# An antibody Fv at the surface of a UPF0033 protein

The target is a UPF0033 domain-containing protein from Euryarchaeota, possibly a single domain of it: MELKLKQIEDGVFELDVRGNACPFPQIYTELALKKIGDARLEIITDNPPSARDLPIVLKKRGYQVESEKEGDHWRIKIWK

The starting binder is an antibody Fv: VH: QVQLQQSGPGLVKPSGTLSLTCAVSGAGSLRDVLLSWVRQSPGRGLEWIGGIFDDVLTYYSPSLKSRVTMSVDQPKNQFSLHLTSVTAADTAVYYCARLYQRDQYWGQGTLVTVSS VL: DIQLTQSPSSLSVSVGDRVTITCRASQAISNSIAWYQQKPGKAPKLLLYADNSLQSGVPSRFSGSGSGTDFTLTISSLQPEDFATYYCQHVSPISFFGGGTKVEIK

Co-folded model of the target and the binder:
């Protein structure tokens, strides 16, 4: 599996999952988190279920999560 | 055209292990797809069993999690279901499915009966 | 976990009738309900995904609506081939189906 991870700052990665139907945005986010270890992740999604549900699921797993709407999409910031 | 062909025994003894295999032909690797199993007991509705993505991420129904494993054989283009410690309640038609975005392909279904 | 309650459990209807099937989620969801049709002895067939998006090859008499906790599948004018059982599904990495709605000839 090749994820389109983009390093945007030292220790910060971005993953664009726009255009994907459920459940693929969450699956791709989980793959990215496994790959980057302790680095920070920012998810770009145009999928409303992902914008609502990813913060809930990831907070239960011990992540800090902030979600912000940016025009026609959401940016979900994930860190420990 | 993608086709899913199921195989495995239709009769399993109580306390045994139910084992089914789904062979994918006609296209595509089993990478970057969600591979899943669904069952349907006589007179009841559909029950999602679990899914495996790229043999890295596995997702199991909470009610079956302790008894189920799934695996992928990439070279053979096959994936499998194992359900341990079966009882009569596990008698059902079992379906495999291959999901990529909105594309879905389903196996033909296998009736598995749990009986002495 | 999200539970899906389908209603009614069965319908007796005639060809040409408008059919409405509901699916209620135990908590608010969006863009993650799929609808399936299943005929006896066959695998389920995807009709609608993402609440109201029509799958390729599915007739336009099928439509979906709803948001939050309440979702519907509508068949605008039932055809003979539409007698079947219908299921809603919450599509998530861990997924759940509704209990089903059997649509039968009156």
């Amino acid at each position: 599996m090749e994820l389109k991870l983009k390093q945007i700052e030292d220790g910060v990665f971005e993953l664009d999952v726009r255009g994907n139907a459920c459940p693929f945005p969450q699956i791709y986010t989980e793959l990215a988190l496994k790959k980057i270890g302790d680095a920070r992740l920012e998810i770009i999604t145009d999928n409303p279920p992902s914008a609502r549900d990813l913060p809930i699921v990831l907070k239960k797993r011990g992540y800090q999560v902030e979600s912000e709407k940016e025009g026609d999409h959401w940016r979900i910031k994930i860190w420990k | 055209q993608v086709q899913l062909q199921q195989s495995g025994p239709g009769l399993v003894k109580p306390s045994g292990t139910l084992s089914l295999t789904c062979a994918v032909s006609g296209a595509g690797s089993l990478r970057d797809v969600l591979l899943s199993w669904v069952r349907q007991s006589p007179g009841r509705g559909l029950e999602w069993i679990g899914g495996i993505f790229d043999d890295v991420l596995t997702y199991y129904s909470p009610s079956l999690k302790s008894r189920v494993t799934m695996s992928v054989d990439q070279p053979k283009n096959q994936f499998s279901l194992h359900l341990t410690s079966v009882t009569a309640a596990d008698t059902a038609v079992y379906y495999c499915a291959r999901l990529y975005q909105r594309d879905q392909y389903w196996g033909q279904g296998t009736l598995v009966t749990v009986s002495s | 976990d999200i539970q899906l309650t389908q209603s009614p459990s069965s319908l007796s209807v005639s060809v040409g009738d408008r059919v409405t099937i509901t699916c209620r989620a135990s908590q608010a969801i969006s863009n993650s309900i799929a609808w399936y049709q299943q005929k006896p002895g066959k695998a389920p067939k995807l009709l609608l995904y993402a609440d109201n998006s029509l799958q390729s090859g599915v007739p336009s008499r099928f439509s979906g609506s709803g948001s939050g906790t309440d979702f519907t599948l509508t068949i605008s004018s039932l055809q003979p081939e539409d007698f079947a059982t219908y299921y809603c599904q919450h599509v998530s990495p861990i997924s759940f189906f509704g209990g089903g709605t059997k649509v039968e000839i009156k």

Binder residues carry H: for the heavy chain or L: for the light chain, and target residues have no prefix. Numbering runs sequentially along each chain, without an antibody numbering scheme.

The site centres on a helical face bearing Phe24, Ile27, Tyr28 and Leu31, bordered by Gln26, Glu30 and Lys34. Nearby lie Met1, a loop from Gly19 to Pro23, and the helical residues Pro49 and Arg52. At the start, the heavy chain covers the hydrophobic face and reaches Asn20, while the light chain meets Cys22, Pro23, Gln26 and Pro49.

Nothing here is measured in a lab: the structures and the effect of every swap are computed. Each trial is made on, and compared with, the best design so far, called the reference.

## The Arg52 edge and the Phe24–Ile27 patch

Is L:A28Y predicted to compromise binding relative to the reference?

No, it about matches it. In CDR-L1, L:Ala28 only grazes Arg52, whereas tyrosine lies against the arginine and hydrogen-bonds to it. An aromatic ring with a hydroxyl is a natural partner for arginine, but a contact at the edge of the site may be too exposed to add much. The swap is not kept.

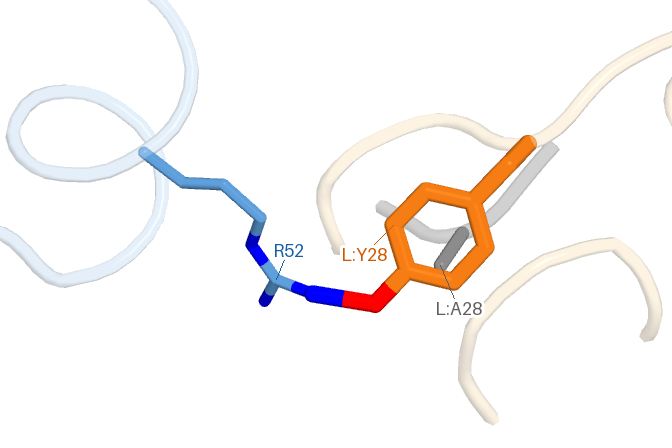
L:A28Y beside Arg52, with the old side chain in gray, the new one in orange and the target's residues in blue. Throughout, dashed lines are the polar contacts of just the one model drawn; a bond that most other predictions lack is treated as absent in the text.

Is the predicted effect of H:L57Y + L:A28E on affinity enhancing, neutral or detrimental?

Detrimental. H:Leu57 in CDR-H2 rests on Ile27, Leu31 and Lys34, but tyrosine keeps only a faint contact with Ile27. H:Leu34 also loses Ile27, and H:Val56 loses Lys34. L:Glu28, despite its complementary charge, engages Arg52 no more than alanine does. A poor fit of the rigid ring against the helix is a plausible cause, though the swaps are not tested separately. Both are dropped.

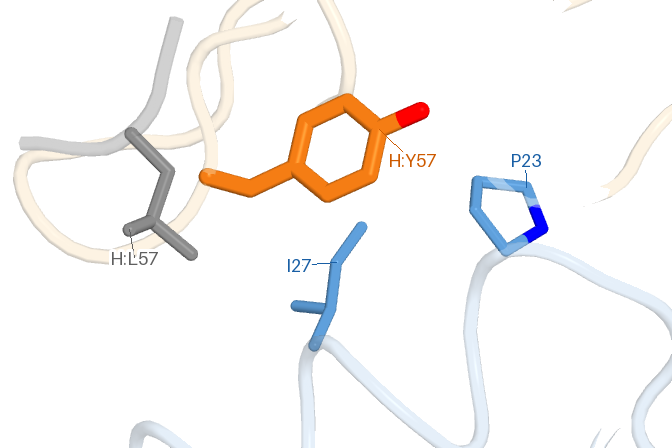
H:L57Y near Pro23 and Ile27, with the old binder laid onto the new pose.

Would H:L34Q + H:Y100F be a predicted gain or loss for binding?

A loss. H:Leu34 in CDR-H1 packs against Phe24 and Ile27, while glutamine merely skims them and Pro23. At position 100 in CDR-H3, both tyrosine and phenylalanine make only marginal contact around Phe24. L:Asn31 picks up Pro48, and H:Gln101 loses its hydrogen bond to Tyr28. A polar amide is probably a poor substitute for leucine on this nonpolar patch, but either swap could contribute. The reference stays.

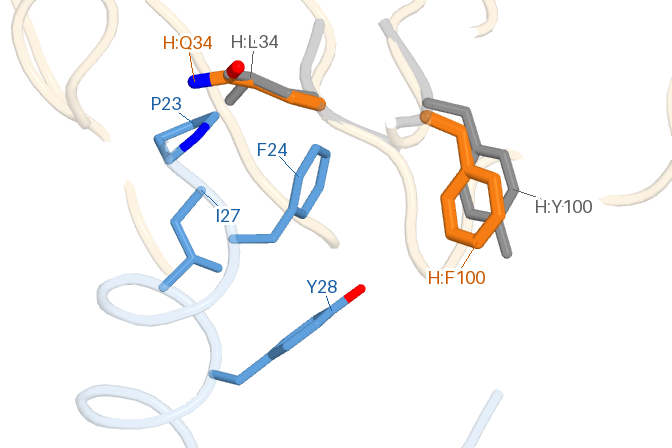
H:L34Q + H:Y100F with Pro23, Phe24, Ile27 and Tyr28.

Is H:Y100K predicted to be a gain-of-affinity swap?

Yes, modelled affinity improves. Like the tyrosine it replaces, H:Lys100 only brushes Phe24, so its own contacts do not explain the gain. The visible change is at Tyr28, which loses its hydrogen bond to H:Gln101 and gains one to H:Asp32. The slimmer, flexible lysine may let neighbouring side chains settle more favourably. This design becomes the reference.

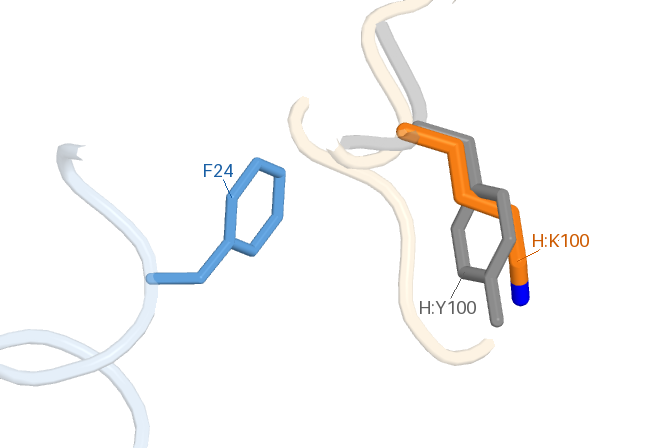
H:Y100K next to Phe24.

## The helical face and the Met1 corner

Does H:V56L + H:Y59F compromise predicted binding?

Yes, it does. Both positions lie in CDR-H2. H:Val56 packs on Leu31 and Lys34; leucine keeps Leu31 but trades the Lys34 packing for a hydrogen bond from its backbone. H:Tyr59 touches Ile27 and both packs against and hydrogen-bonds to Glu30, whereas phenylalanine retains only Ile27. Removing the hydroxyl that serves the glutamate is a likely cost, although its share is not isolated. Neither swap is kept.

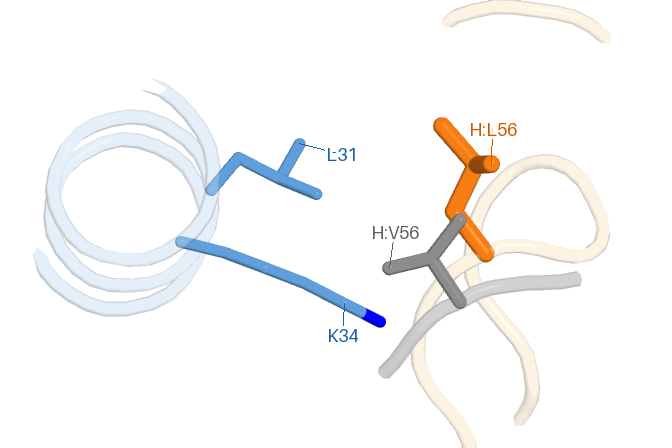
H:V56L with Leu31 and Lys34.

How does the predicted effect of H:R31S + H:Q101N classify: enhancing, neutral or detrimental?

Enhancing. H:Arg31 in CDR-H1 hardly reaches Met1, while serine hydrogen-bonds to its backbone. In CDR-H3, H:Asn101 preserves the glutamine's packing on Asn20 and its hydrogen bonds to Asn20 and the Ala21 backbone. It gives up contact with Phe24, which H:Lys100 now packs against. Elsewhere, H:Val56 loses Lys34 and H:Arg102 loses Ala21.

Short polar side chains may suit these close approaches to the target's backbone, but the credit belongs to the pair. Both swaps join H:Y100K in the reference.

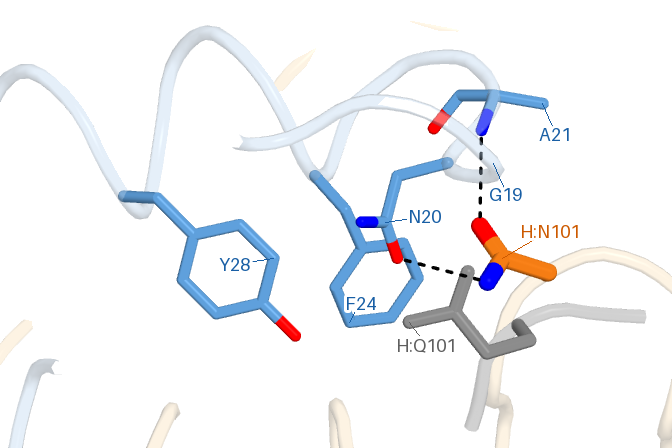
H:Q101N among Gly19, Asn20, Ala21, Phe24 and Tyr28.

Is H:L57W + L:S32F expected to be a gain or a loss for binding?

A large loss. In the reference, H:Leu57 sits on Leu31, and L:Ser32 in CDR-L1 lightly touches Cys22 and Pro49. With both enlarged, the binder has no reliably predicted placement, so no new contacts can be trusted. Crowding is a reasonable guess, and this is the second pair to fare badly with an aromatic ring at H:57. Both swaps are discarded.

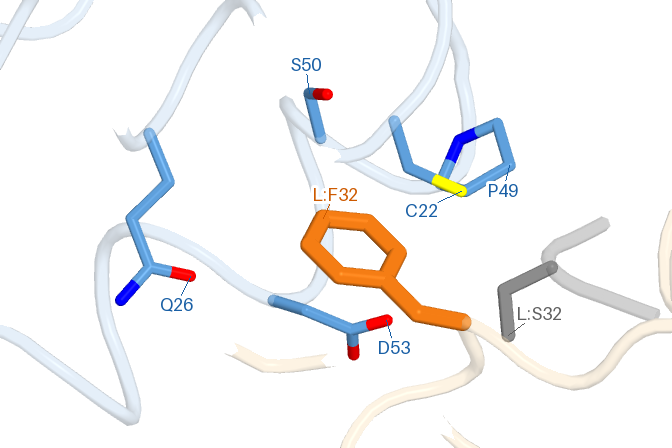
L:S32F with Cys22, Gln26, Pro49, Ser50 and Asp53.

Does H:F53H + L:N31L raise predicted affinity?

No, it is about unchanged. H:Phe53 in CDR-H2 spans Met1, Phe24, Ile27, Tyr28 and Leu31, while the smaller, more polar histidine keeps just Met1 and Ile27. In CDR-L1, leucine extends L:Asn31's contact with Pro49 to Pro48, and H:Tyr59 gains packing on Glu30. Histidine's flat ring may be an adequate stand-in, or gains elsewhere may offset its lost contacts. The reference is retained.

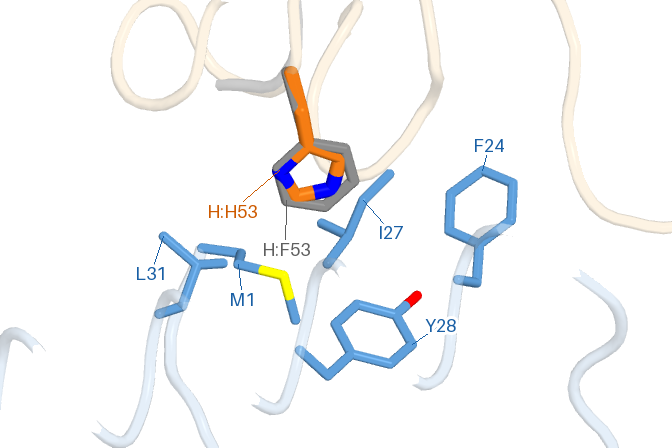
H:F53H facing Met1, Phe24, Ile27, Tyr28 and Leu31.

Is H:D32N predicted to compromise binding?

Yes, severely. H:Asp32 in CDR-H1 packs on Met1 and Tyr28 and hydrogen-bonds to the tyrosine. Asparagine is almost the same size but keeps only Met1. The disturbance spreads to CDR-H2: H:Phe53 loses Met1, and H:Asp54 loses both its packing on Met1 and its hydrogen bond to that residue's backbone. L:Val91 gains contact with Pro23.

Because this swap stands alone, the loss can be assigned to it. A charged carboxylate accepts hydrogen bonds more strongly than an amide, and probably anchors this corner through the Tyr28 hydroxyl. The aspartate stays.

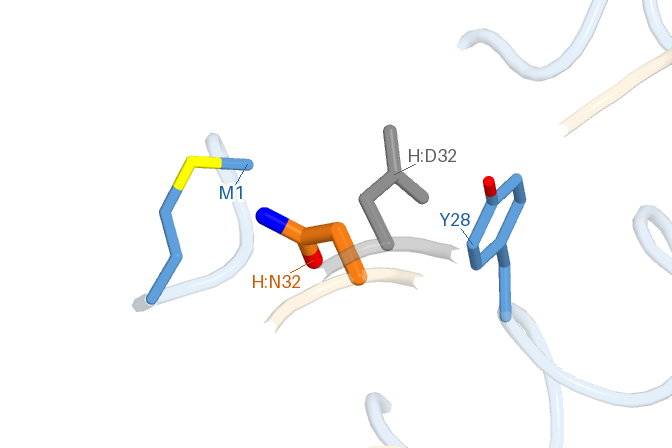
H:D32N with Met1 and Tyr28.

## Around Pro23, Tyr28 and the Asn20 loop

Is L:S92F enhancing, neutral or detrimental for predicted affinity?

Neutral. L:Ser92 in CDR-L3 scarcely meets Pro23. Phenylalanine reaches Gln26, Asp53 and Val57, and L:Ser30 gains a hydrogen bond to Asp53. There is evidently room in the model for a ring, but covering partly polar surface may cost about as much as it returns. The swap is not carried forward.

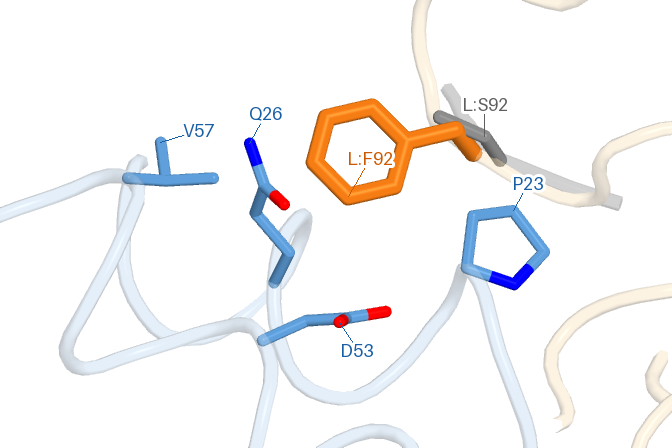
L:S92F among Pro23, Gln26, Asp53 and Val57.

Would H:L34Y + L:P93G bring a gain or a loss in modelled binding?

A large loss. Tyrosine widens H:Leu34's contact from Phe24 to include Pro23 and Ile27. In CDR-L3, however, glycine all but abandons L:Pro93's packing on Pro23 and Gln26. H:Asp54 lets go of Met1 and H:Lys100 of Phe24, although H:Val56, H:Tyr59 and L:Ser30 each gain a contact.

Glycine removes both the proline's nonpolar ring and its restraint on the loop, and the bulky tyrosine may displace its neighbours. Either could be responsible, and both are dropped.

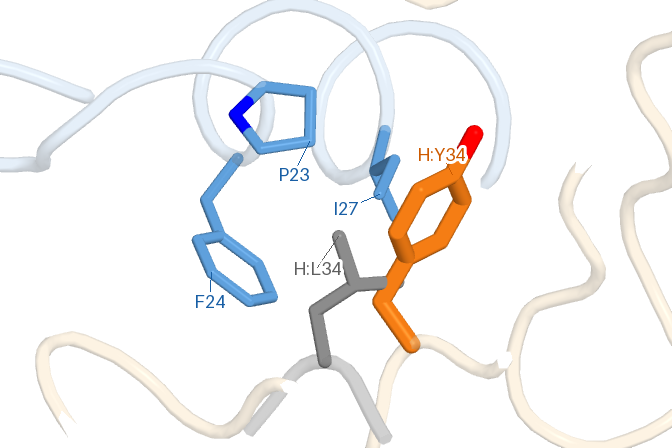
H:L34Y with Pro23, Phe24 and Ile27.

Is H:F53K + H:K100T expected to improve affinity?

No, predicted affinity falls sharply. H:Lys53 hydrogen-bonds to Asn20 but keeps only Phe24 from the phenylalanine's broad footprint. H:Lys100, which in this reference packs on Phe24 and hydrogen-bonds to Tyr28, gives way to a threonine that just grazes Gly19. The bond from H:Asp32 to Tyr28 and H:Asp54's hold on Met1 also disappear. A charged chain probably covers the hydrophobic face poorly, and threonine seems too short to do the job of H:Lys100. The reference stands.

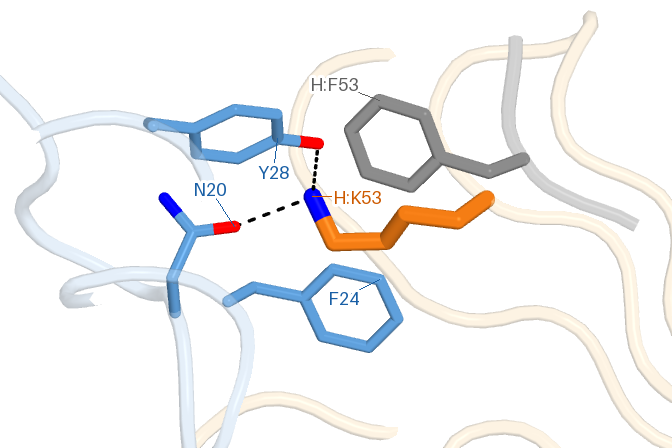
H:F53K with Asn20, Phe24 and Tyr28, the old binder laid onto the new pose.

Does H:K100R + L:S92N weaken predicted binding?

Yes, it does. Arginine preserves the positive charge but only skims Phe24 and Tyr28, without the lysine's packing or hydrogen bond. L:Asn92 remains as marginal as serine, near Pro23 and Gln26. L:Val91 shifts from Cys22 to Pro23, and L:Pro93 gains Ile27. The broad guanidinium group may fit less well than lysine's slender tip, though the light-chain swap cannot be excluded as a cause. Neither is kept.

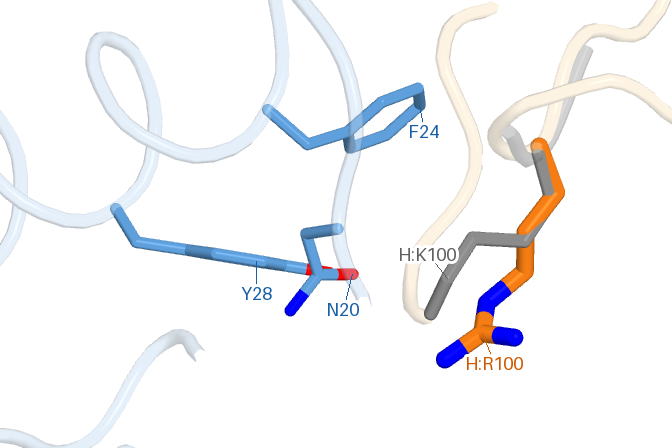
H:K100R with Asn20, Phe24 and Tyr28.

Is the computed effect of H:F53I + H:N101H on affinity enhancing, neutral or detrimental?

Detrimental. H:Ile53 holds Ile27, Tyr28 and Leu31 but loses Met1 and Phe24. H:His101 keeps the contacts with Asn20 but loses the hydrogen bond to the Ala21 backbone. H:Asp32 now bonds to Tyr28 through a backbone hydrogen bond instead, and H:Asp54 leaves Met1, while H:Val56 gains Lys34 and L:Tyr49 gains Ala21. A flat ring may matter more at H:53 than hydrophobicity alone, and a small amide may fit the loop better than histidine. The pair is set aside with those effects unseparated.

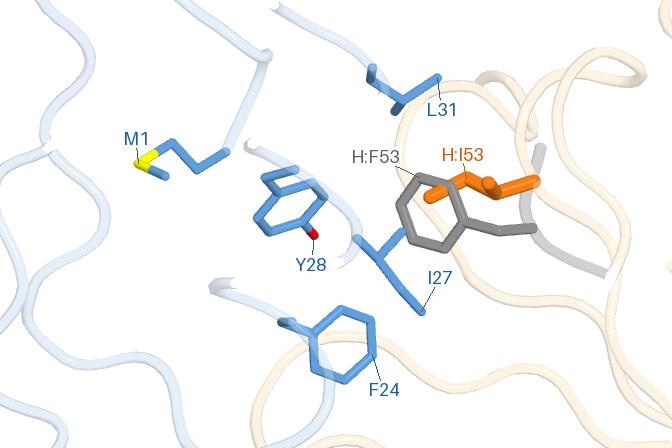
H:F53I facing Met1, Phe24, Ile27, Tyr28 and Leu31.

Is L:N31Y + L:V91L a predicted gain or loss for binding?

A gain. L:Tyr31 has less contact with Pro49 than asparagine does, and L:Leu91 in CDR-L3 packs on Cys22 just as valine does. The additions are elsewhere: the framework residue L:Tyr49 packs on Ala21 and hydrogen-bonds to the Cys22 backbone, and L:Pro93 reaches Ile27. The swaps may reseat the light chain against the loop, though neither can be credited alone. Both are kept.

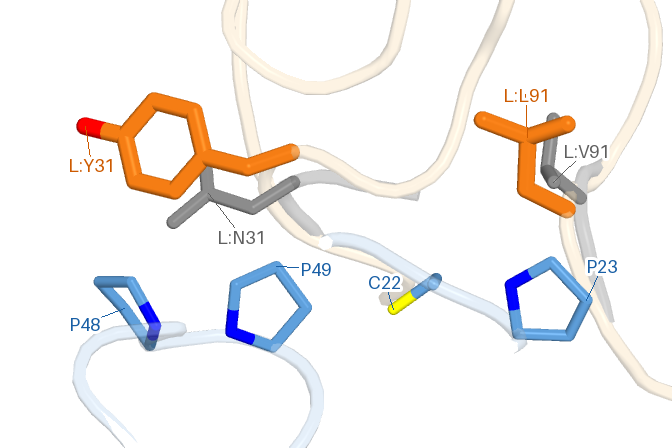
L:N31Y + L:V91L with Cys22, Pro23, Pro48 and Pro49.

## What the target wants

The best design overall carries H:R31S + H:Y100K + H:Q101N + L:N31Y + L:V91L. It is predicted to bind far better than the start, with a confidently modelled interface.

Its sequence is: VH: QVQLQQSGPGLVKPSGTLSLTCAVSGAGSLSDVLLSWVRQSPGRGLEWIGGIFDDVLTYYSPSLKSRVTMSVDQPKNQFSLHLTSVTAADTAVYYCARLKNRDQYWGQGTLVTVSS VL: DIQLTQSPSSLSVSVGDRVTITCRASQAISYSIAWYQQKPGKAPKLLLYADNSLQSGVPSRFSGSGSGTDFTLTISSLQPEDFATYYCQHLSPISFFGGGTKVEIK

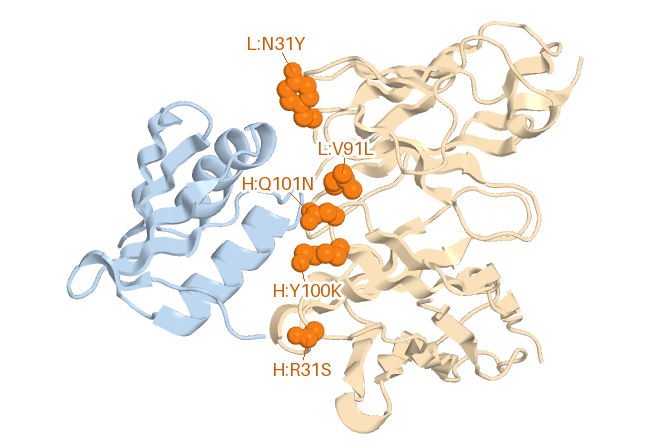
The whole final complex, with the target in pale blue, the binder in pale orange and the side chains that differ from the start as orange spheres.

The predictions favor nonpolar cover for Phe24, Ile27 and Leu31: a flat ring at H:53 and aliphatic side chains at H:34, H:56 and H:57. On the light chain, they favor leucine at L:91 against Cys22, tested only alongside L:Tyr31, and proline at L:93 against Pro23, Gln26 and Ile27.

Around this core, they favor precisely placed polar groups. The clearest cases, each isolated by a single swap, are aspartate at H:32 and lysine at H:100, both hydrogen-bonded to Tyr28 in the final model. A small amide at H:101 serves Asn20 and the Ala21 backbone, H:Asp54 holds Met1, and tyrosines at H:59 and L:49 meet Glu30 and the Cys22 backbone.

Above all, the predictions argue against neutralising H:Asp32. With less certainty, since the swaps come in pairs, they disfavor large rings at H:57 or L:32, glutamine or tyrosine at H:34, lysine or isoleucine at H:53, glycine at L:93 and removal of the H:Tyr59 hydroxyl. Extra contacts at the rim, from L:28 or L:92, bring no clear predicted benefit.